User: My target is an acyl carrier protein from Bacteroidota: MNNIGEFISTLETEFDELAPGTLKPETKFNDLDEWSSMYSLIIIALIDTEYEVTISGEDLMSISKVEELYEMVKLRMKQ

My starting nanobody is: EVQLVESGGGVVQPGGSLRLSCAASGFTFSDYVMSWVRQAPGKGPEWVSSIFYKGNLTYYADSVKGRFTISRDNSKNTLYLQMNSLRPEDTALYYCARESKYDVDDYDKSSQGTLVTVSS

The two are predicted to dock like this:
Amino acid sequence: MNNIGEFISTLETEFDELAPGTLKPETKFNDLDEWSSMYSLIIIALIDTEYEVTISGEDLMSISKVEELYEMVKLRMKQ
Amino acid sequence: EVQLVESGGGVVQPGGSLRLSCAASGFTFSDYVMSWVRQAPGKGPEWVSSIFYKGNLTYYADSVKGRFTISRDNSKNTLYLQMNSLRPEDTALYYCARESKYDVDDYDKSSQGTLVTVSS
């Protein structure tokens, strides 16, 4: 994971409902019409698989924007 | 103009404590993850600690865990590093850095640094 653009592309590829260019760094997850608790579980699994980083449901509740998730993952990759 | 200005370095005996401060200006401080980085003589930069936007999440290198505490005061645009139980191997130039939001580089702005010397 080298930049936020690559991170966003990874998310958009996982969810067929998200056309390329739908997500921006400032996008809030709760503003997406199709966002659900099921998507939170999929994100946790995706991040574990793609980046070998553990994110909890509590972690996701502590952030709202795509960029905040990106920074959380980036920092945990350093640890 | 984005500026980061650190202070608080000095000479201290092993087991001593120091508190570093980093004053930020020219940007919305609370929009950024902030970090402390150190560079020992003859070595490359070493990440020390990072702190999330609201200060609710903190991250530390294994070498400093339990001894150093990062904090921030978003109302004062200031980042802090409390360094306890200092060891000779903690001797380095310490600087604060703003995490890059959109770039491949980890940091897009860094302070000049403050020297911390731990010697008996």

How does it sit?

Advisor: Mainly along the target's last helix. Numbering each chain sequentially, without an antibody scheme, binder Phe52 rests on target Ile63, Glu71, Met72 and Leu75, and binder Tyr59 covers Leu75, Arg76 and Gln79. Binder Glu99 pairs with target Lys74 and Lys78, while binder Val104 reaches target Asn3. All structures and outcomes here are computed rather than measured, so real binding may differ.

User: Does the swap Y59F make the association less stable?

Advisor: No, it is predicted to become more stable, making this the working design. Phenylalanine keeps tyrosine's contacts with target Leu75, Arg76 and Gln79, and the backbone of binder Tyr60 gains a hydrogen bond to Gln79. Shedding the hydroxyl may let the ring settle more comfortably.

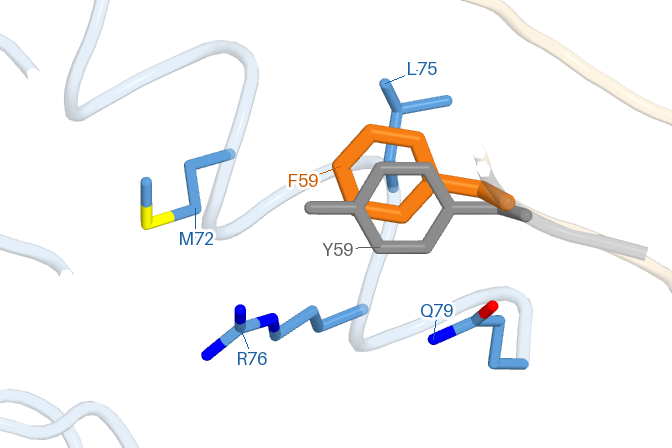
Y59F, with the old side chain gray, the new one orange, and target Met72, Leu75, Arg76 and Gln79 blue. These views use one predicted model apiece and draw its polar contacts as dashes; only those that persist from model to model count as bonds in the text.

User: What would you expect from Y53R?

Advisor: Expect weaker binding, likely, so tyrosine stays. Arginine trades contact with target Glu68 for salt bridges to Glu67 and Glu71. The charges match, but the binder loses Tyr60's hydrogen bond and Asp106's salt bridge to target Lys78, which may outweigh that gain.

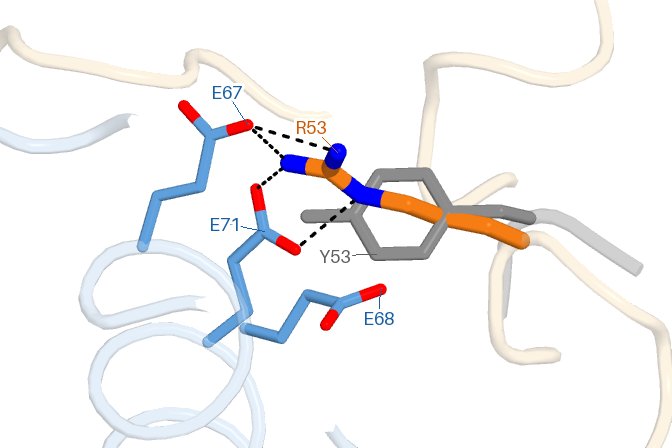
Y53R beside target Glu67, Glu68 and Glu71.

User: Say what Y53R and F59Y together do to the interaction.

Advisor: They are predicted to loosen it, and neither is kept. Arginine pairs with target Glu67, Glu68 and Glu71, and tyrosine hydrogen-bonds to Arg76, but binder Trp47 and Tyr60 lose hold of target Gln79. New polar contacts may not repay the cost of displacing water.

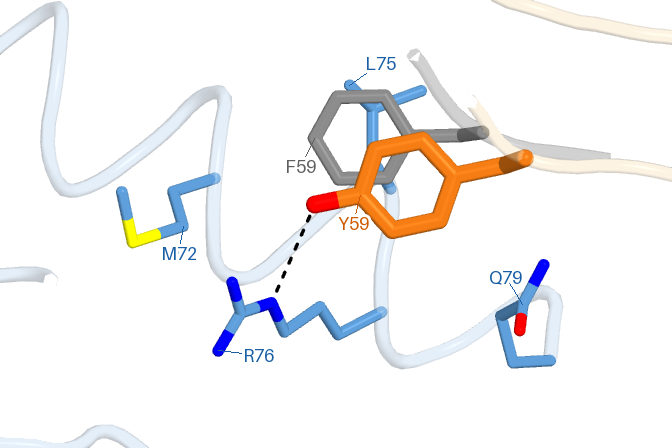
F59Y beside target Met72, Leu75, Arg76 and Gln79.

User: Is the variant with F59Y and D103Y a weaker or stronger partner?

Advisor: Weaker, by prediction, so the working design stands. Binder Tyr59 gains a hydrogen bond to target Arg76 but leaves Gln79, while binder Tyr103, like the aspartate before it, only grazes the target. This round cannot separate the two swaps.

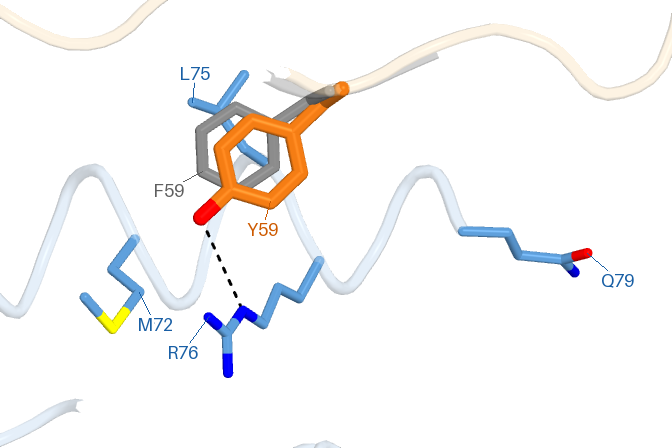
F59Y with target Met72, Leu75, Arg76 and Gln79.

User: Does the nanobody bind better with L57F and D103Y?

Advisor: Yes, predicted binding is better, and both join the working design. Where leucine only brushes target Ser62 and Met72, phenylalanine lies against both and against target Asp59. Binder Tyr103 now meets target Asn3, and its neighbors Tyr102 and Val104 form backbone hydrogen bonds with target Ile4 and Asn2. Either swap, or both, could be responsible.

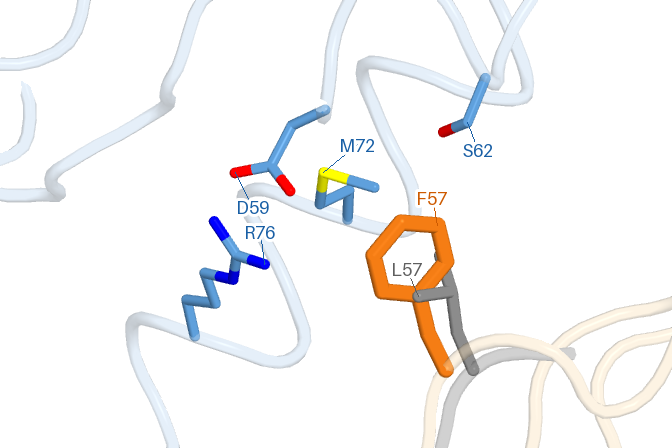
L57F beside target Asp59, Ser62, Met72 and Arg76.

User: Does F57W reduce affinity?

Advisor: Yes, it reduces predicted affinity, so phenylalanine stays. Tryptophan keeps target Asp59, Ser62 and Met72 as partners and adds a hydrogen bond to Ser62. The contacts don't explain the drop, though the double ring may fit less easily.

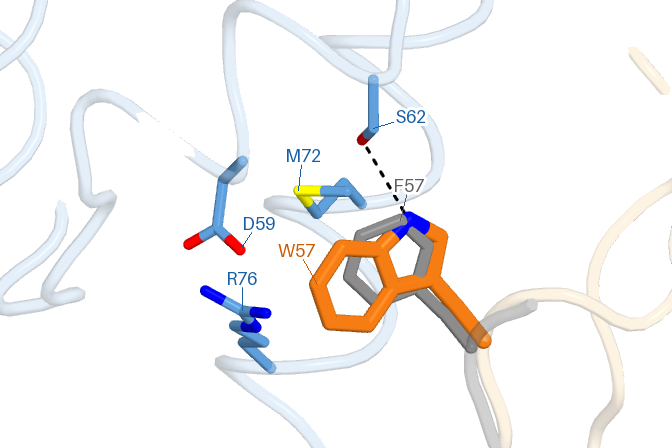
F57W with target Asp59, Ser62, Met72 and Arg76.

User: Does V104F make the association less stable?

Advisor: No, the modelled association becomes more stable, and the swap carries forward. Phenylalanine retains valine's backbone hydrogen bonds and its contacts with target Met1, Asn2 and Lys74, while exchanging packing against Tyr70 for Met77. That flexible, nonpolar methionine plausibly makes a good seat for a ring.

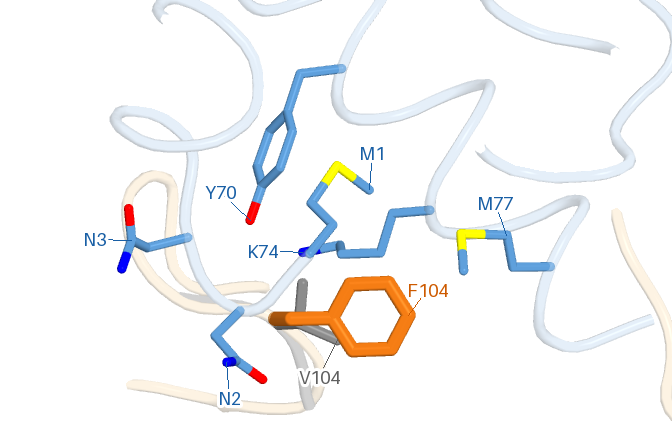
V104F among target Met1, Asn2, Asn3, Tyr70, Lys74 and Met77.

User: What would you expect if F104W were applied?

Advisor: Expect weaker binding, so the working design keeps Phe104. Tryptophan loses phenylalanine's packing and backbone bonds, merely skimming target Asn2 and Asn3. Binder Tyr102, Tyr103 and Asp105 also lose contacts, suggesting that the extra bulk dislodges the loop.

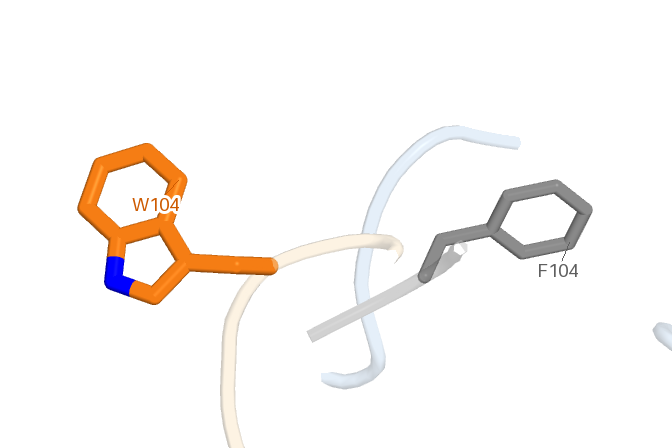
F104W, with the old binder laid onto the new pose.

User: Say what D105Q does to the interaction.

Advisor: It loosens the computed interaction and is dropped. Aspartate forms a salt bridge with target Lys78, whereas neutral glutamine finds no lasting partner. Binder residues 102 to 104 also lose contacts at the target's N-terminus, so the charge pair may help anchor that loop.

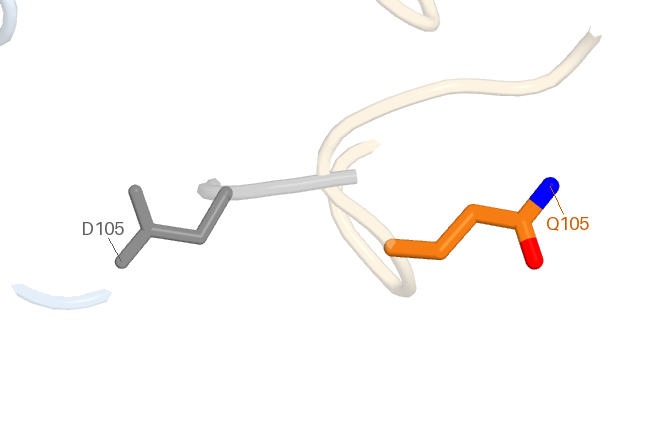
D105Q, with the old binder superimposed on the new pose.

User: Is the F57N variant a weaker or stronger partner?

Advisor: Weaker, it appears from the prediction, so phenylalanine remains. Asparagine hydrogen-bonds to target Ser62 but gives up the ring's packing against Asp59, Ser62 and Met72. A small amide probably cannot replace that broad surface.

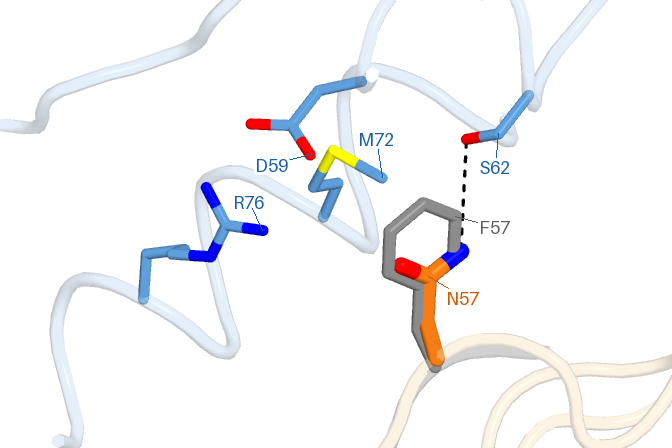
F57N beside target Asp59, Ser62, Met72 and Arg76.

User: Does the nanobody bind better with F57H?

Advisor: No, predicted binding is about the same, and the working design is unchanged. Histidine loses contact with target Asp59 but hydrogen-bonds to Ser62 and, unlike asparagine, still leans on Met72. Taken together, the swaps here suggest that a single flat ring fits best.

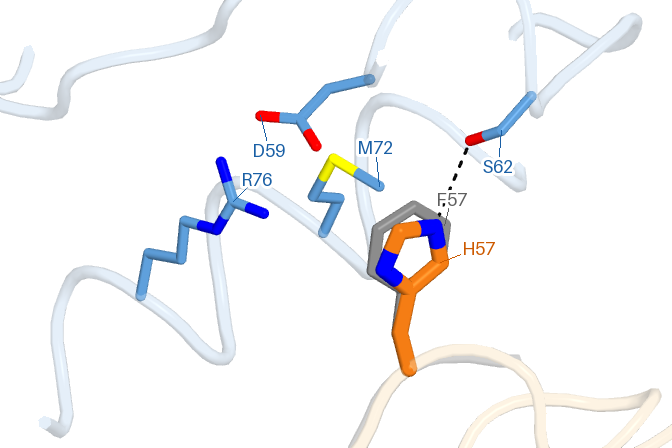
F57H with target Asp59, Ser62, Met72 and Arg76.

User: Does N56S reduce affinity?

Advisor: Yes, computed affinity falls, so asparagine stays. It makes only glancing contact with target Ser62, and serine has no consistent contact at all. So small a difference doesn't readily explain this round.

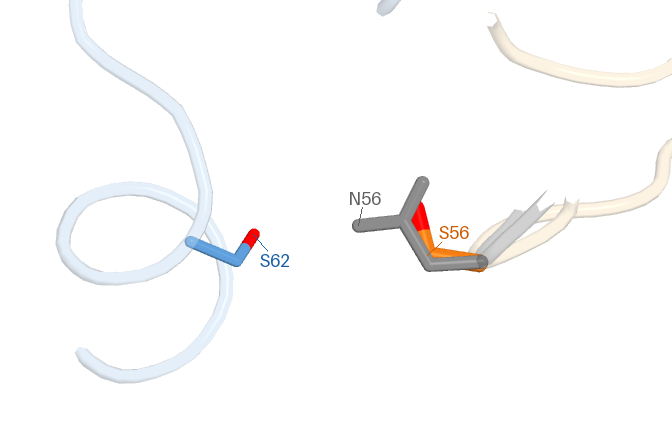
N56S near target Ser62.

User: Does F59Y alone make the association less stable?

Advisor: Yes, it is predicted to become less stable, and phenylalanine is retained. Both rings cover target Leu75, Arg76 and Gln79, and tyrosine adds a hydrogen bond to Arg76. The contacts show no clear penalty, but the result agrees with the first round. Perhaps partly burying the hydroxyl costs more than its bond returns.

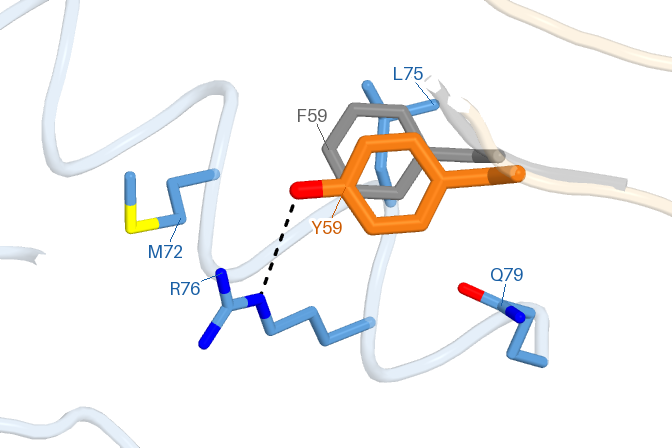
F59Y among target Met72, Leu75, Arg76 and Gln79.

User: What would you expect from F52W?

Advisor: Expect weaker binding, probably, so it is set aside. Tryptophan keeps phenylalanine's contacts with target Glu71, Met72 and Leu75 and adds Glu68, but binder Asp105 loses its salt bridge to target Lys78. The larger ring may shift how the nanobody sits.

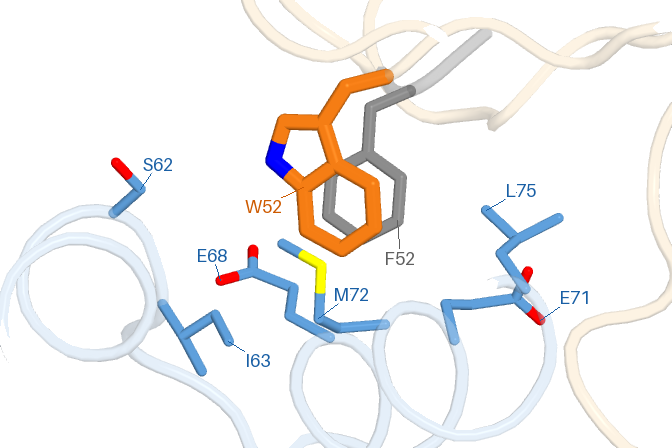
F52W beside target Ser62, Ile63, Glu68, Glu71, Met72 and Leu75.

User: Say what Y103R does to the interaction.

Advisor: It loosens the modelled interaction, so tyrosine stays. The ring rests against target Asn3, whereas arginine settles on nothing. Backbone hydrogen bonds from binder Tyr102 to target Ile4 and binder Phe104 to target Tyr70 also vanish, suggesting that tyrosine helps position the loop.

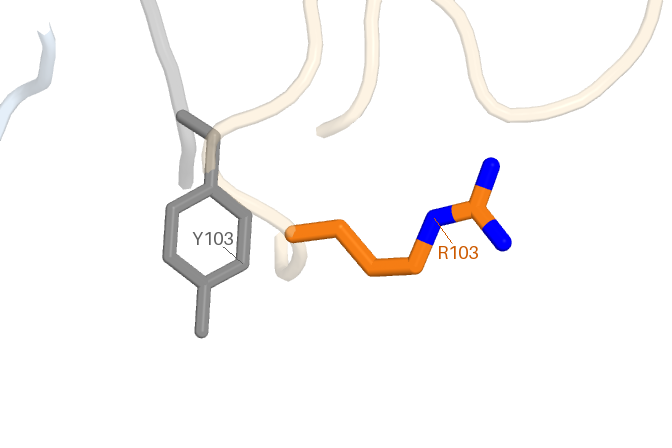
Y103R, with the old binder overlaid on the new pose.

User: Is the F52N variant a weaker or stronger partner?

Advisor: Far weaker, by prediction, and it is discarded. Phenylalanine covers target Glu71, Met72 and Leu75, but with asparagine the nanobody cannot be placed reliably, leaving no new contacts to interpret. Presumably a small polar group cannot fill this largely nonpolar patch.

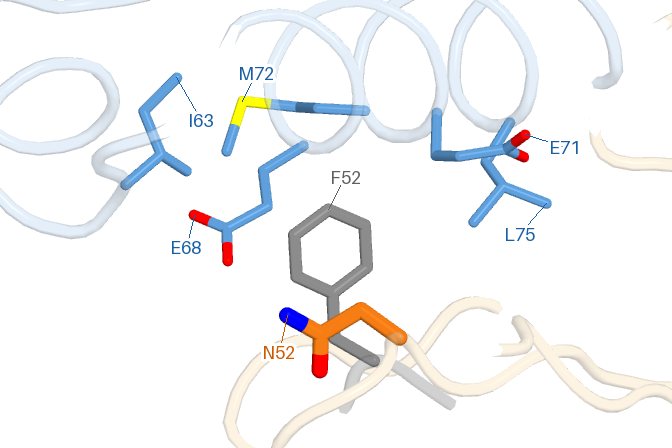
F52N with target Ile63, Glu68, Glu71, Met72 and Leu75.

User: Which design comes out best overall?

Advisor: The one carrying L57F, Y59F, D103Y and V104F, which has a confidently modelled interface and is predicted to bind far better than the start: EVQLVESGGGVVQPGGSLRLSCAASGFTFSDYVMSWVRQAPGKGPEWVSSIFYKGNFTFYADSVKGRFTISRDNSKNTLYLQMNSLRPEDTALYYCARESKYYFDDYDKSSQGTLVTVSS

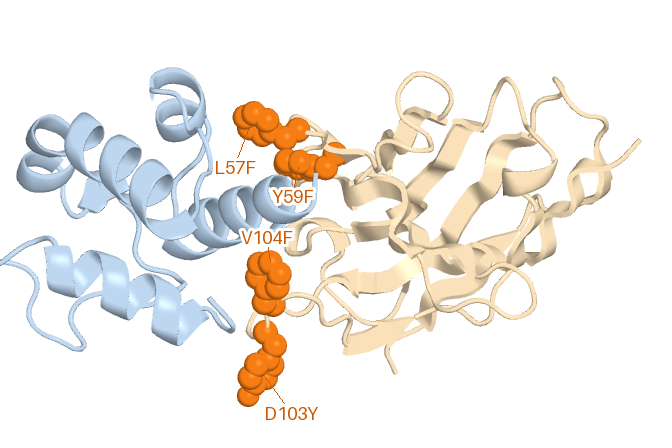
The final complex, target pale blue and binder pale orange, with side chains that differ from the start as orange spheres.

User: What does this target want from a binder?

Advisor: The predictions favor single aromatic rings around target Met72 and Leu75: phenylalanine at binder positions 52 and 59, and phenylalanine or histidine at 57. At binder position 53, they prefer tyrosine to arginine despite the nearby target glutamates.

They also favor a binder loop bonded through its backbone to the target's N-terminus, with Tyr103 against target Asn3, Phe104 against target Met1 and Met77, and negatively charged Asp105 paired with target Lys78.

In the binder, they argue against tryptophan at 52, 57 or 104, asparagine at 52 or 57, serine at 56, tyrosine at 59, arginine at 103 and glutamine at 105. On this surface, a well-sized ring appears to count for more than extra bulk or an added side-chain hydrogen bond.